# Side-chain replacements in a minibinder against a RelE/ParE family toxin

The target is a type II toxin-antitoxin system RelE/ParE family toxin from Chitinophagaceae.

Target sequence: MAHTIVITPFAHNDEYEAYTWYEEQRIGLGEELLKELETAYQKISNNPEHYSFIDERKELRDFLIHRFPYLVVYRINGNTVEIIAVHHGKKHPSKKHGDKK

Starting binder sequence: SIVDEVVDEQLKTIDELKDKLLNDPNVTEANKRNAKVLSSRFKRSVSLITSDKDESKDKEKIKQLNIAFDFFEGKLKEIELEALIRALQ

Predicted complex (target, then binder):
């Protein structure tokens, strides 16, 4: 069963800032970023426990989106996936722990 | 239902603000594209929040709708302010 996606205001802002930055590079590129982001949200929603933790408290996970150097940071809260951040991969420490299975 | 009433009001407000900006000669072409994407991302957020039909969660759904609305309306109003400033120049 797919999890419900909830996007935080911080993540909404991250999405918008990424979109506008890529549109400034080339018209239409920001839309391509958003399309890849939606694909990432669908993958996370369908199997949120598949992707690695990024913190010692085992609360946050990340997902590298296709084509763009952006990470979706999220947490699982019951039947909800909370999208916490969408940020450039160079700005945050992220270590991939591999698949849990 | 109360969730439906909130959604209808919020969608109308966002669409009207977006359309106002699309017709404003002081809004740049880049910001017209930005206004369209803000409107569509709000509609996406509404779809995500309301996809769960469990009425026992209506209070939480309204909270999440208001949070999303405040963000997207805020960004559209920033574009409106930029256009007003350009009109004074």
């Amino acid at each position: 069963m797919a999890h419900t996606i909830v996007i935080t205001p911080f993540a909404h802002n991250d999405e918008y800032e990424a979109y506008t930055w890529y549109e400034e590079q080339r018209i239409g590129l920001g839309e391509e970023l958003l399309k890849e982001l939606e694909t990432a949200y669908q993958k996370i929603s369908n199997n949120p426990e598949h992707y690695s933790f990024i913190d010692e408290r085992k609360e946050l996970r990340d997902f590298l989106i296709h084509r763009f150097p952006y990470l979706v940071v999220y947490r699982i809260n019951g039947n909800t996936v909370e999208i916490i951040a969408v940020h450039h991969g160079k700005k945050h420490p992220s270590k991939k722990h591999g698949d849990k299975k | 239902s109360i969730v439906d009433e909130v959604v209808d009001e919020q969608l109308k407000t966002i669409d009207e603000l977006k359309d106002k900006l699309l017709n404003d000669p002081n809004v740049t072409e880049a910001n017209k594209r930005n206004a369209k994407v803000l409107s569509s991302r709000f509609k996406r957020s509404v779809s995500l929040i309301t996809s769960d039909k469990d009425e026992s969660k209506d209070k939480e759904k309204i909270k999440q709708l208001n949070i999303a609305f405040d963000f997207f309306e805020g960004k559209l109003k920033e574009i409106e302010l930029e256009a007003l400033i350009r009109a004074l120049q």

Every structure and every effect on binding described here was predicted by computation, not measured.

## Round 1: Leu38 to Pro, Ile67 to Lys

In the starting binder, Leu38 of helix 2 lay against the target's Tyr16, and Ile67 of helix 3 against its Pro9. Replacing them with proline and lysine sent computed binding sharply down, and no reliable complex emerged. Proline may have disrupted the helix, or lysine may have suited a nonpolar contact poorly.

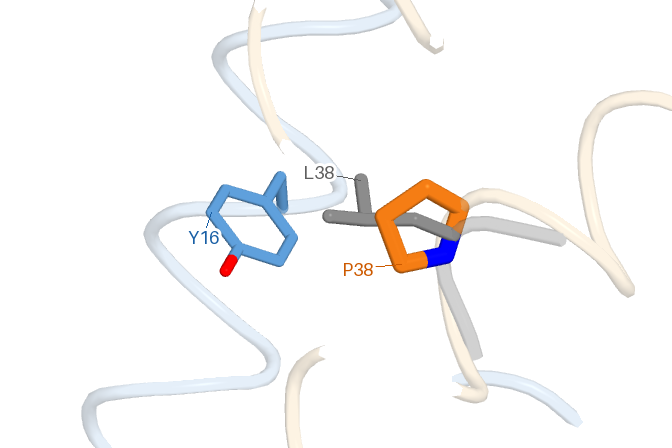
Leu38 to Pro near target Tyr16, overlaid on the earlier design's pose, with the old side chain gray, the new one orange and target residues blue. In every panel, a dashed line is a polar contact in that particular model; the text counts only contacts that most of the models share.

## Round 2: Arg33 to Leu, Lys75 to Phe

The binder's Arg33 formed a salt bridge with target Glu23 and rested on Ile27, while its Lys75 hydrogen-bonded to target Asn13 and leaned on Tyr16. With leucine and phenylalanine in their places, predicted affinity fell steeply. The binder could not be placed with confidence. Neither new side chain could make the old polar bonds, although their separate effects were unknown.

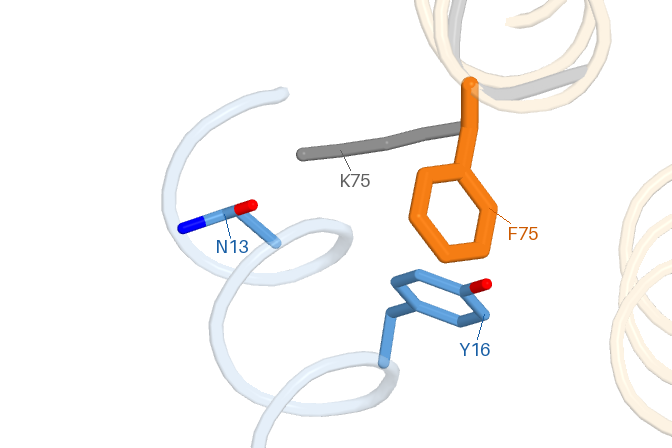
Lys75 to Phe, overlaid on the earlier pose, with target Asn13 and Tyr16.

## Round 3: Arg33 to Tyr, Val37 to Ala

Tyrosine replaced the binder's Arg33, partner of target Glu23 and Ile27, and alanine replaced its Val37, which touched target Tyr16 and Tyr19. The variant was predicted to bind far worse, again without a trustworthy pose. Alanine may have been too small to cover the two rings, and the loss of arginine could have added to the cost.

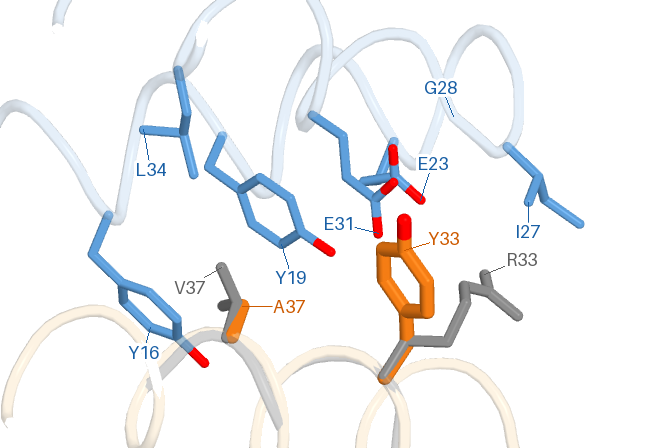
Arg33 to Tyr and Val37 to Ala, overlaid on the earlier pose, with target Tyr16, Tyr19 and Glu23.

## Round 4: Leu48 to Lys, Asp52 to Tyr

Binder Leu48, in helix 2, contacted Ile5 on a target strand, and the loop residue Asp52 grazed target Thr4. With lysine and tyrosine there, predicted binding was reduced. Lys48 kept the Ile5 contact and formed a salt bridge with target Glu38, and Tyr52 settled on Thr4, but binder Val37 left target Tyr16. The new contacts did not explain the decline, and neither replacement could be singled out.

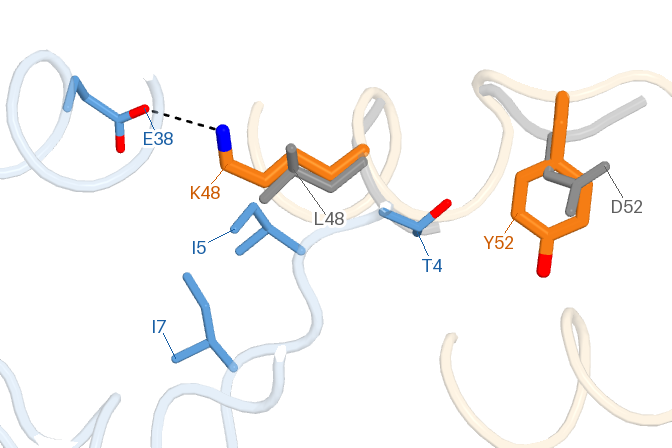
Leu48 to Lys and Asp52 to Tyr, with target Thr4, Ile5, Ile7 and Glu38.

## Round 5: Gln64 to Gly

Gln64, in the binder's helix 3, only brushed target Val6. Changing it to glycine was predicted to diminish binding greatly. The local contact stayed faint, but binder Arg33 lost target Glu23, and binder Asn34 and Val37 left target Tyr16, which binder Phe71 now touched. Glycine may have loosened the helix and shifted how the binder sat.

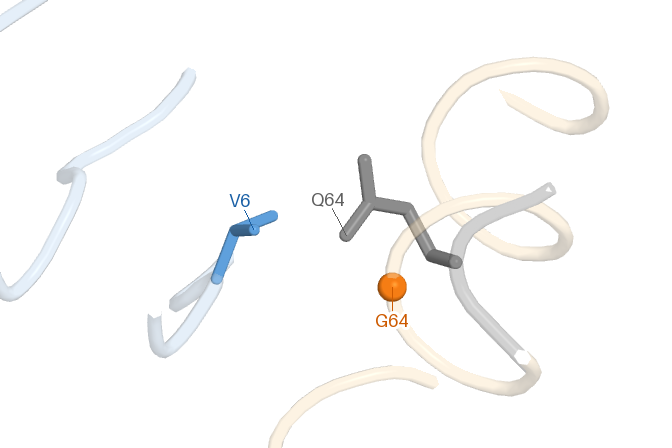
Gln64 to Gly beside target Val6.

## Round 6: Leu38 to Met, Gln64 to Pro

Methionine replaced the binder's Leu38, on target Tyr16, and proline replaced its Gln64, at the edge of target Val6. Computed binding went far down. Both new residues packed against those partners, yet the same distant contacts disappeared as in round 5. Since proline and glycine both destabilize helices, position 64 was the likelier cause, though methionine was never tested alone.

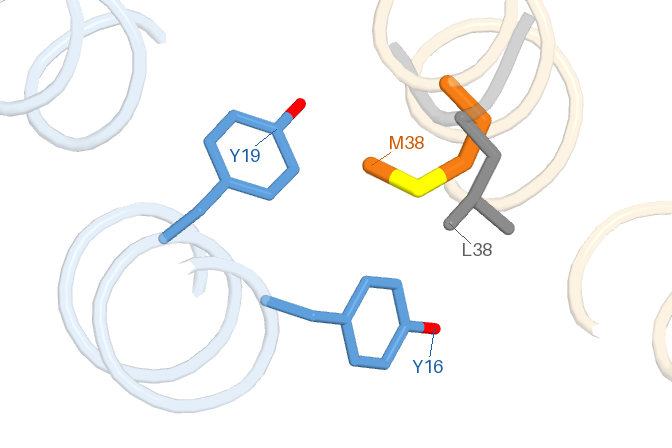
Leu38 to Met with target Tyr16 and Tyr19.

## Round 7: Phe72 to Ser

The binder's Phe72, in helix 3, lay against target His12. When it became serine, predicted affinity fell. Ser72 made no lasting contact with the target, and binder Lys75 lost its hydrogen bond to target Asn13. The histidine ring probably needed a larger, nonpolar neighbor.

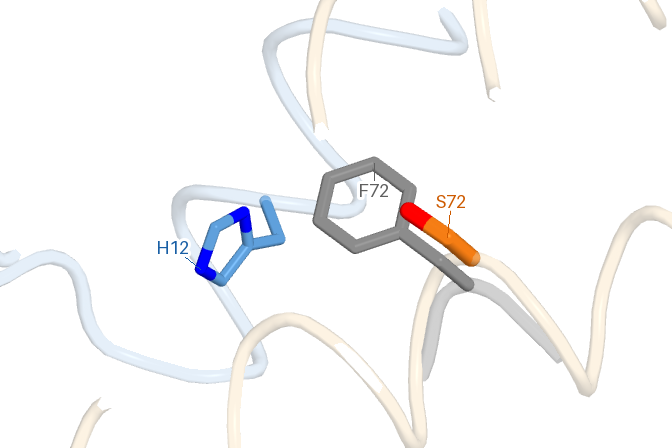
Phe72 to Ser near target His12.

## Round 8: Arg41 to Met, Gln64 to Tyr

Binder Arg41, in helix 2, formed salt bridges with target Glu15 and Glu38 and touched target Leu34, while binder Gln64 skimmed target Val6. Methionine at 41 and tyrosine at 64 were together predicted to boost binding, and this variant became the current lead.

Met41 packed against target Glu15, Tyr16 and Leu34, and Tyr64 against Val6. Binder Phe71 gained contact with target Tyr16 as binder Val37 lost it, and binder Lys75 gave up its bond to target Asn13. Added nonpolar packing may have outweighed the salt bridges, which often contribute little when exposed to water. The gain belonged to the pair, as neither was tried alone.

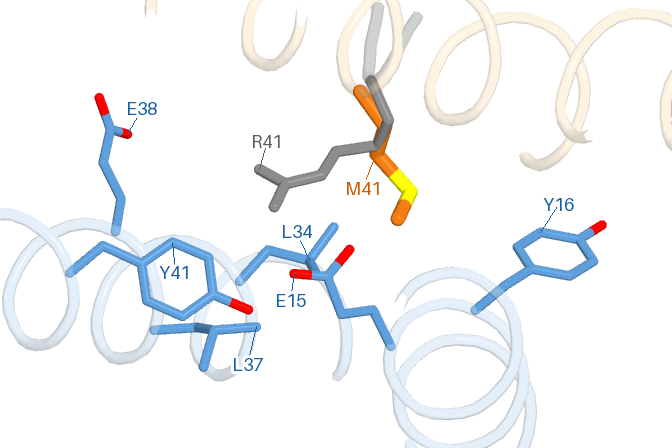
Arg41 to Met among target Glu15, Tyr16, Leu34 and Glu38.

## Round 9: Arg33 to Gln, Phe72 to Met

In the current lead, Arg33 still engaged target Glu23 and Ile27, and Phe72 covered target His12. With glutamine and methionine substituted, predicted binding was essentially unchanged, and the variant was not kept. Gln33 only grazed target Tyr19, Met72 held His12, and binder Glu60 gained a hydrogen bond to target Thr80. Methionine apparently stood in for the ring, and the Glu23 salt bridge was dispensable in this combination.

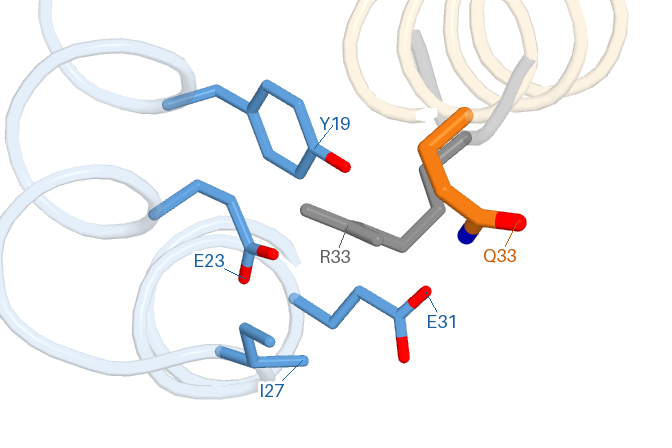
Arg33 to Gln with target Tyr19, Glu23, Ile27 and Glu31.

## Round 10: Asn34 to Gln

The binder's Asn34 sat against target Tyr16. Lengthening it to glutamine made predicted affinity fall sharply. Gln34 had only marginal contact with target Tyr16 and Thr20, and binder Arg33 lost both its partners. The extra methylene probably did not fit, displacing this end of helix 2.

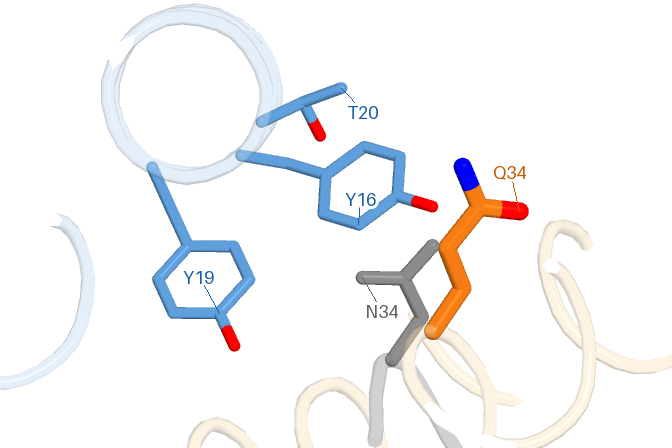
Asn34 to Gln with target Tyr16, Tyr19 and Thr20.

## Round 11: Tyr64 to Val, Phe72 to Asn

Valine replaced the current lead's Tyr64, on target Val6, and asparagine replaced its Phe72, on target His12. The result was predicted to bind much worse. Val64 still reached Val6, but Asn72 had no stable partner, echoing serine in round 7. An uncovered His12 likely contributed, and valine's weak preference for helices may have too.

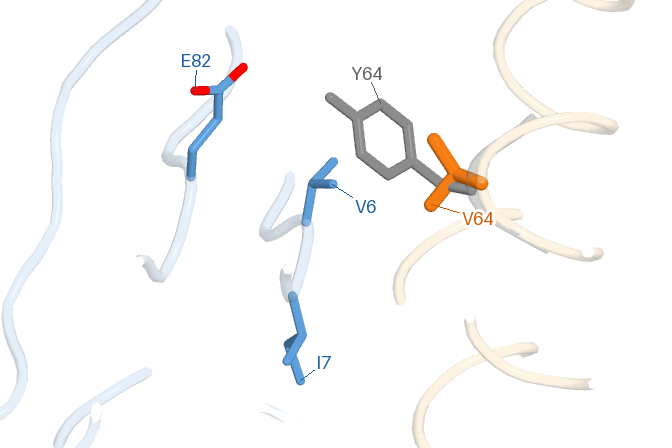
Tyr64 to Val with target Val6, Ile7 and Glu82.

## Round 12: Gly74 to Ser

Gly74, in the binder's helix 3, had no persistent contact with the target. Serine there left computed binding about level and was not adopted. It made no steady contact either, so the position seemed to lie outside the interface.

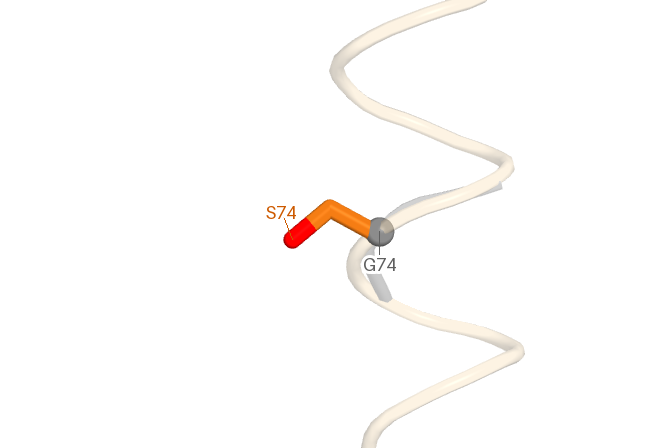
Gly74 to Ser, with no target residue near enough to draw.

## Round 13: Leu48 to Val

Binder Leu48, resting on target Ile5, was shortened to valine. Predicted binding was greatly reduced. Val48 still touched Ile5, and binder Lys57 even gained hydrogen bonds to target Thr4 and the Asn79 backbone, so the contacts offered no clear explanation. A short, beta-branched side chain may have filled the space poorly or weakened the helix.

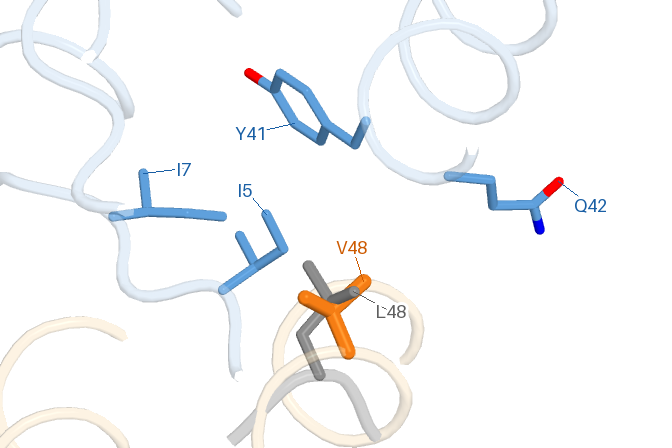
Leu48 to Val with target Ile5, Ile7, Tyr41 and Gln42.

## Round 14: Lys75 to Arg

The current lead's Lys75, lying along target Tyr16, became arginine. Predicted affinity hardly moved, and lysine stayed. Arg75 kept the Tyr16 contact and hydrogen-bonded to target Asn13, suggesting that either long, basic side chain served and that this bond added little.

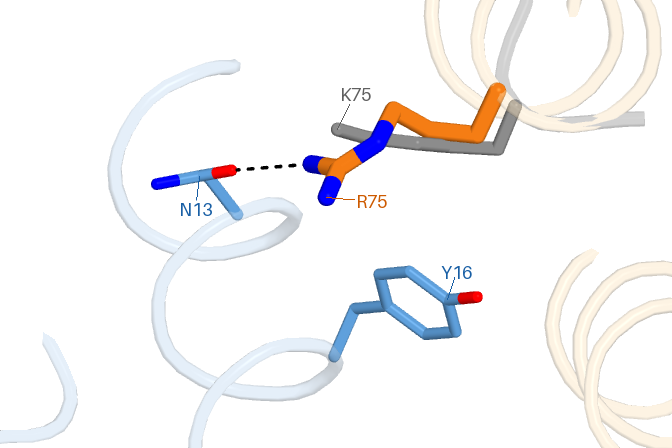
Lys75 to Arg with target Asn13 and Tyr16.

## Round 15: Val37 to Lys, Asp52 to Leu

In the current lead, Val37 touched target Tyr19, and Asp52 lay against target Thr4 and hydrogen-bonded to it. Lysine and leucine at these positions were predicted to diminish binding severely. Lys37 kept Tyr19, reached target Leu34 and paired with target Glu31, but binder Arg33 lost its salt bridge. Leu52 touched Thr4 without the hydrogen bond. Crowding at 37 or the missing polar group at 52 could have been responsible.

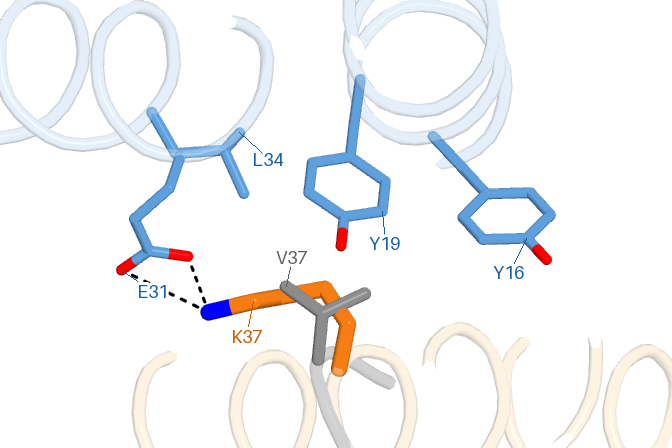
Val37 to Lys with target Tyr16, Tyr19, Glu31 and Leu34.

## Round 16: Arg33 to Lys, Val37 to Phe

Lysine replaced binder Arg33, which met target Glu23 and Ile27, and phenylalanine replaced binder Val37, on target Tyr19. Computed binding went down steeply. Lys33 kept the salt bridge but not Ile27. Phe37 spread across target Tyr16, Tyr19 and Leu34, while binder Met41 lost Tyr16. The ring may have crowded out its neighbor, though the lysine's share was unknown.

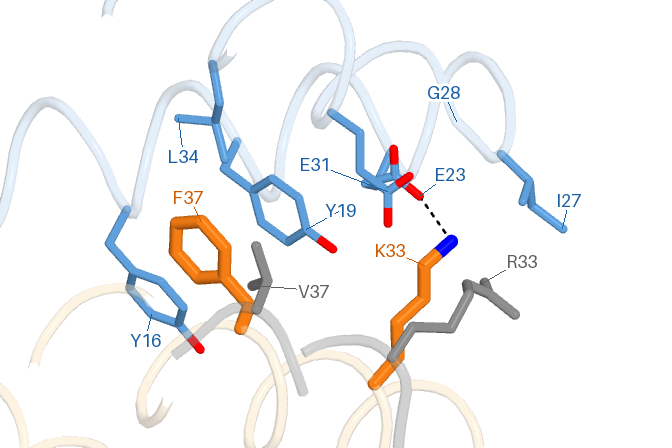
Val37 to Phe and Arg33 to Lys with target Tyr16, Tyr19, Glu23, Ile27 and Leu34.

## Round 17: Asn34 to Ser

Binder Asn34, against target Tyr16, was trimmed to serine. This variant was predicted to bind worse. Ser34 traded packing for a hydrogen bond to Tyr16, and binder Arg33 again parted from target Glu23. With both a longer and a shorter residue disfavored, asparagine's size seemed to matter.

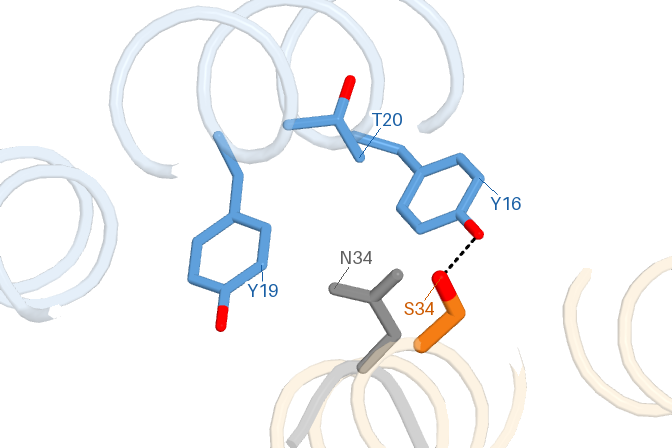
Asn34 to Ser with target Tyr16, Tyr19 and Thr20.

## Round 18: Leu48 to Lys

The current lead's Leu48, on target Ile5, became lysine, this time with no accompanying replacement. Predicted affinity rose, and the change was kept.

Lys48 lay along target Ile5, Ile7 and Tyr41 and formed a salt bridge with target Glu38. Binder Ser45 and Lys75 gained hydrogen bonds to target His12 and Asn13, respectively, while binder Phe71 left target Tyr16. Lysine's hydrocarbon stem probably supplied the packing while its charged tip reached the glutamate. The decline in round 4 may therefore have come from Tyr52, or from Arg41 still competing for Glu38.

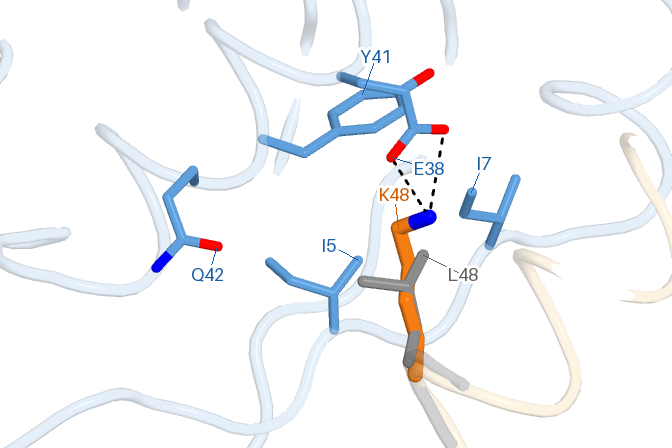
Leu48 to Lys with target Ile5, Ile7, Glu38, Tyr41 and Gln42.

## What the predictions favor

The best design came from round 18 and carried Arg41 to Met, Leu48 to Lys and Gln64 to Tyr. It was predicted to bind far better than the starting binder, with a confidently modelled interface.

Final binder sequence: SIVDEVVDEQLKTIDELKDKLLNDPNVTEANKRNAKVLSSMFKRSVSKITSDKDESKDKEKIKYLNIAFDFFEGKLKEIELEALIRALQ

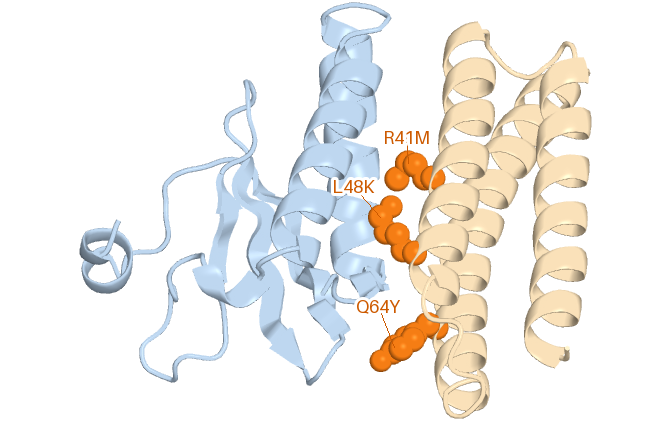
The final complex, with the target pale blue, the binder pale orange and the side chains that differ from the start as orange spheres.

The predictions favored surrounding the target's Tyr16 with closely fitted side chains: binder Asn34, Val37, Leu38, Met41 and a long, basic residue at 75. Binder position 48 did best with lysine, spanning the nonpolar patch at target Ile5, Ile7 and Tyr41 and reaching Glu38. On helix 3, the favored arrangement put Tyr64 on target Val6, Ile67 on target Pro9, and Phe71 and a large nonpolar residue at 72 on target His12. Binder Arg33 paired with target Glu23, although glutamine was tolerated in one combination.

The predictions argued against glycine at binder position 64, valine at 48, resizing Asn34, and small polar residues at 72. Helical prolines and replacements of Val37 or Asp52 also fared poorly, though only in paired changes. Extra contacts did not reliably raise predicted affinity, and several variants that gained them lost others around target Tyr16 or Glu23.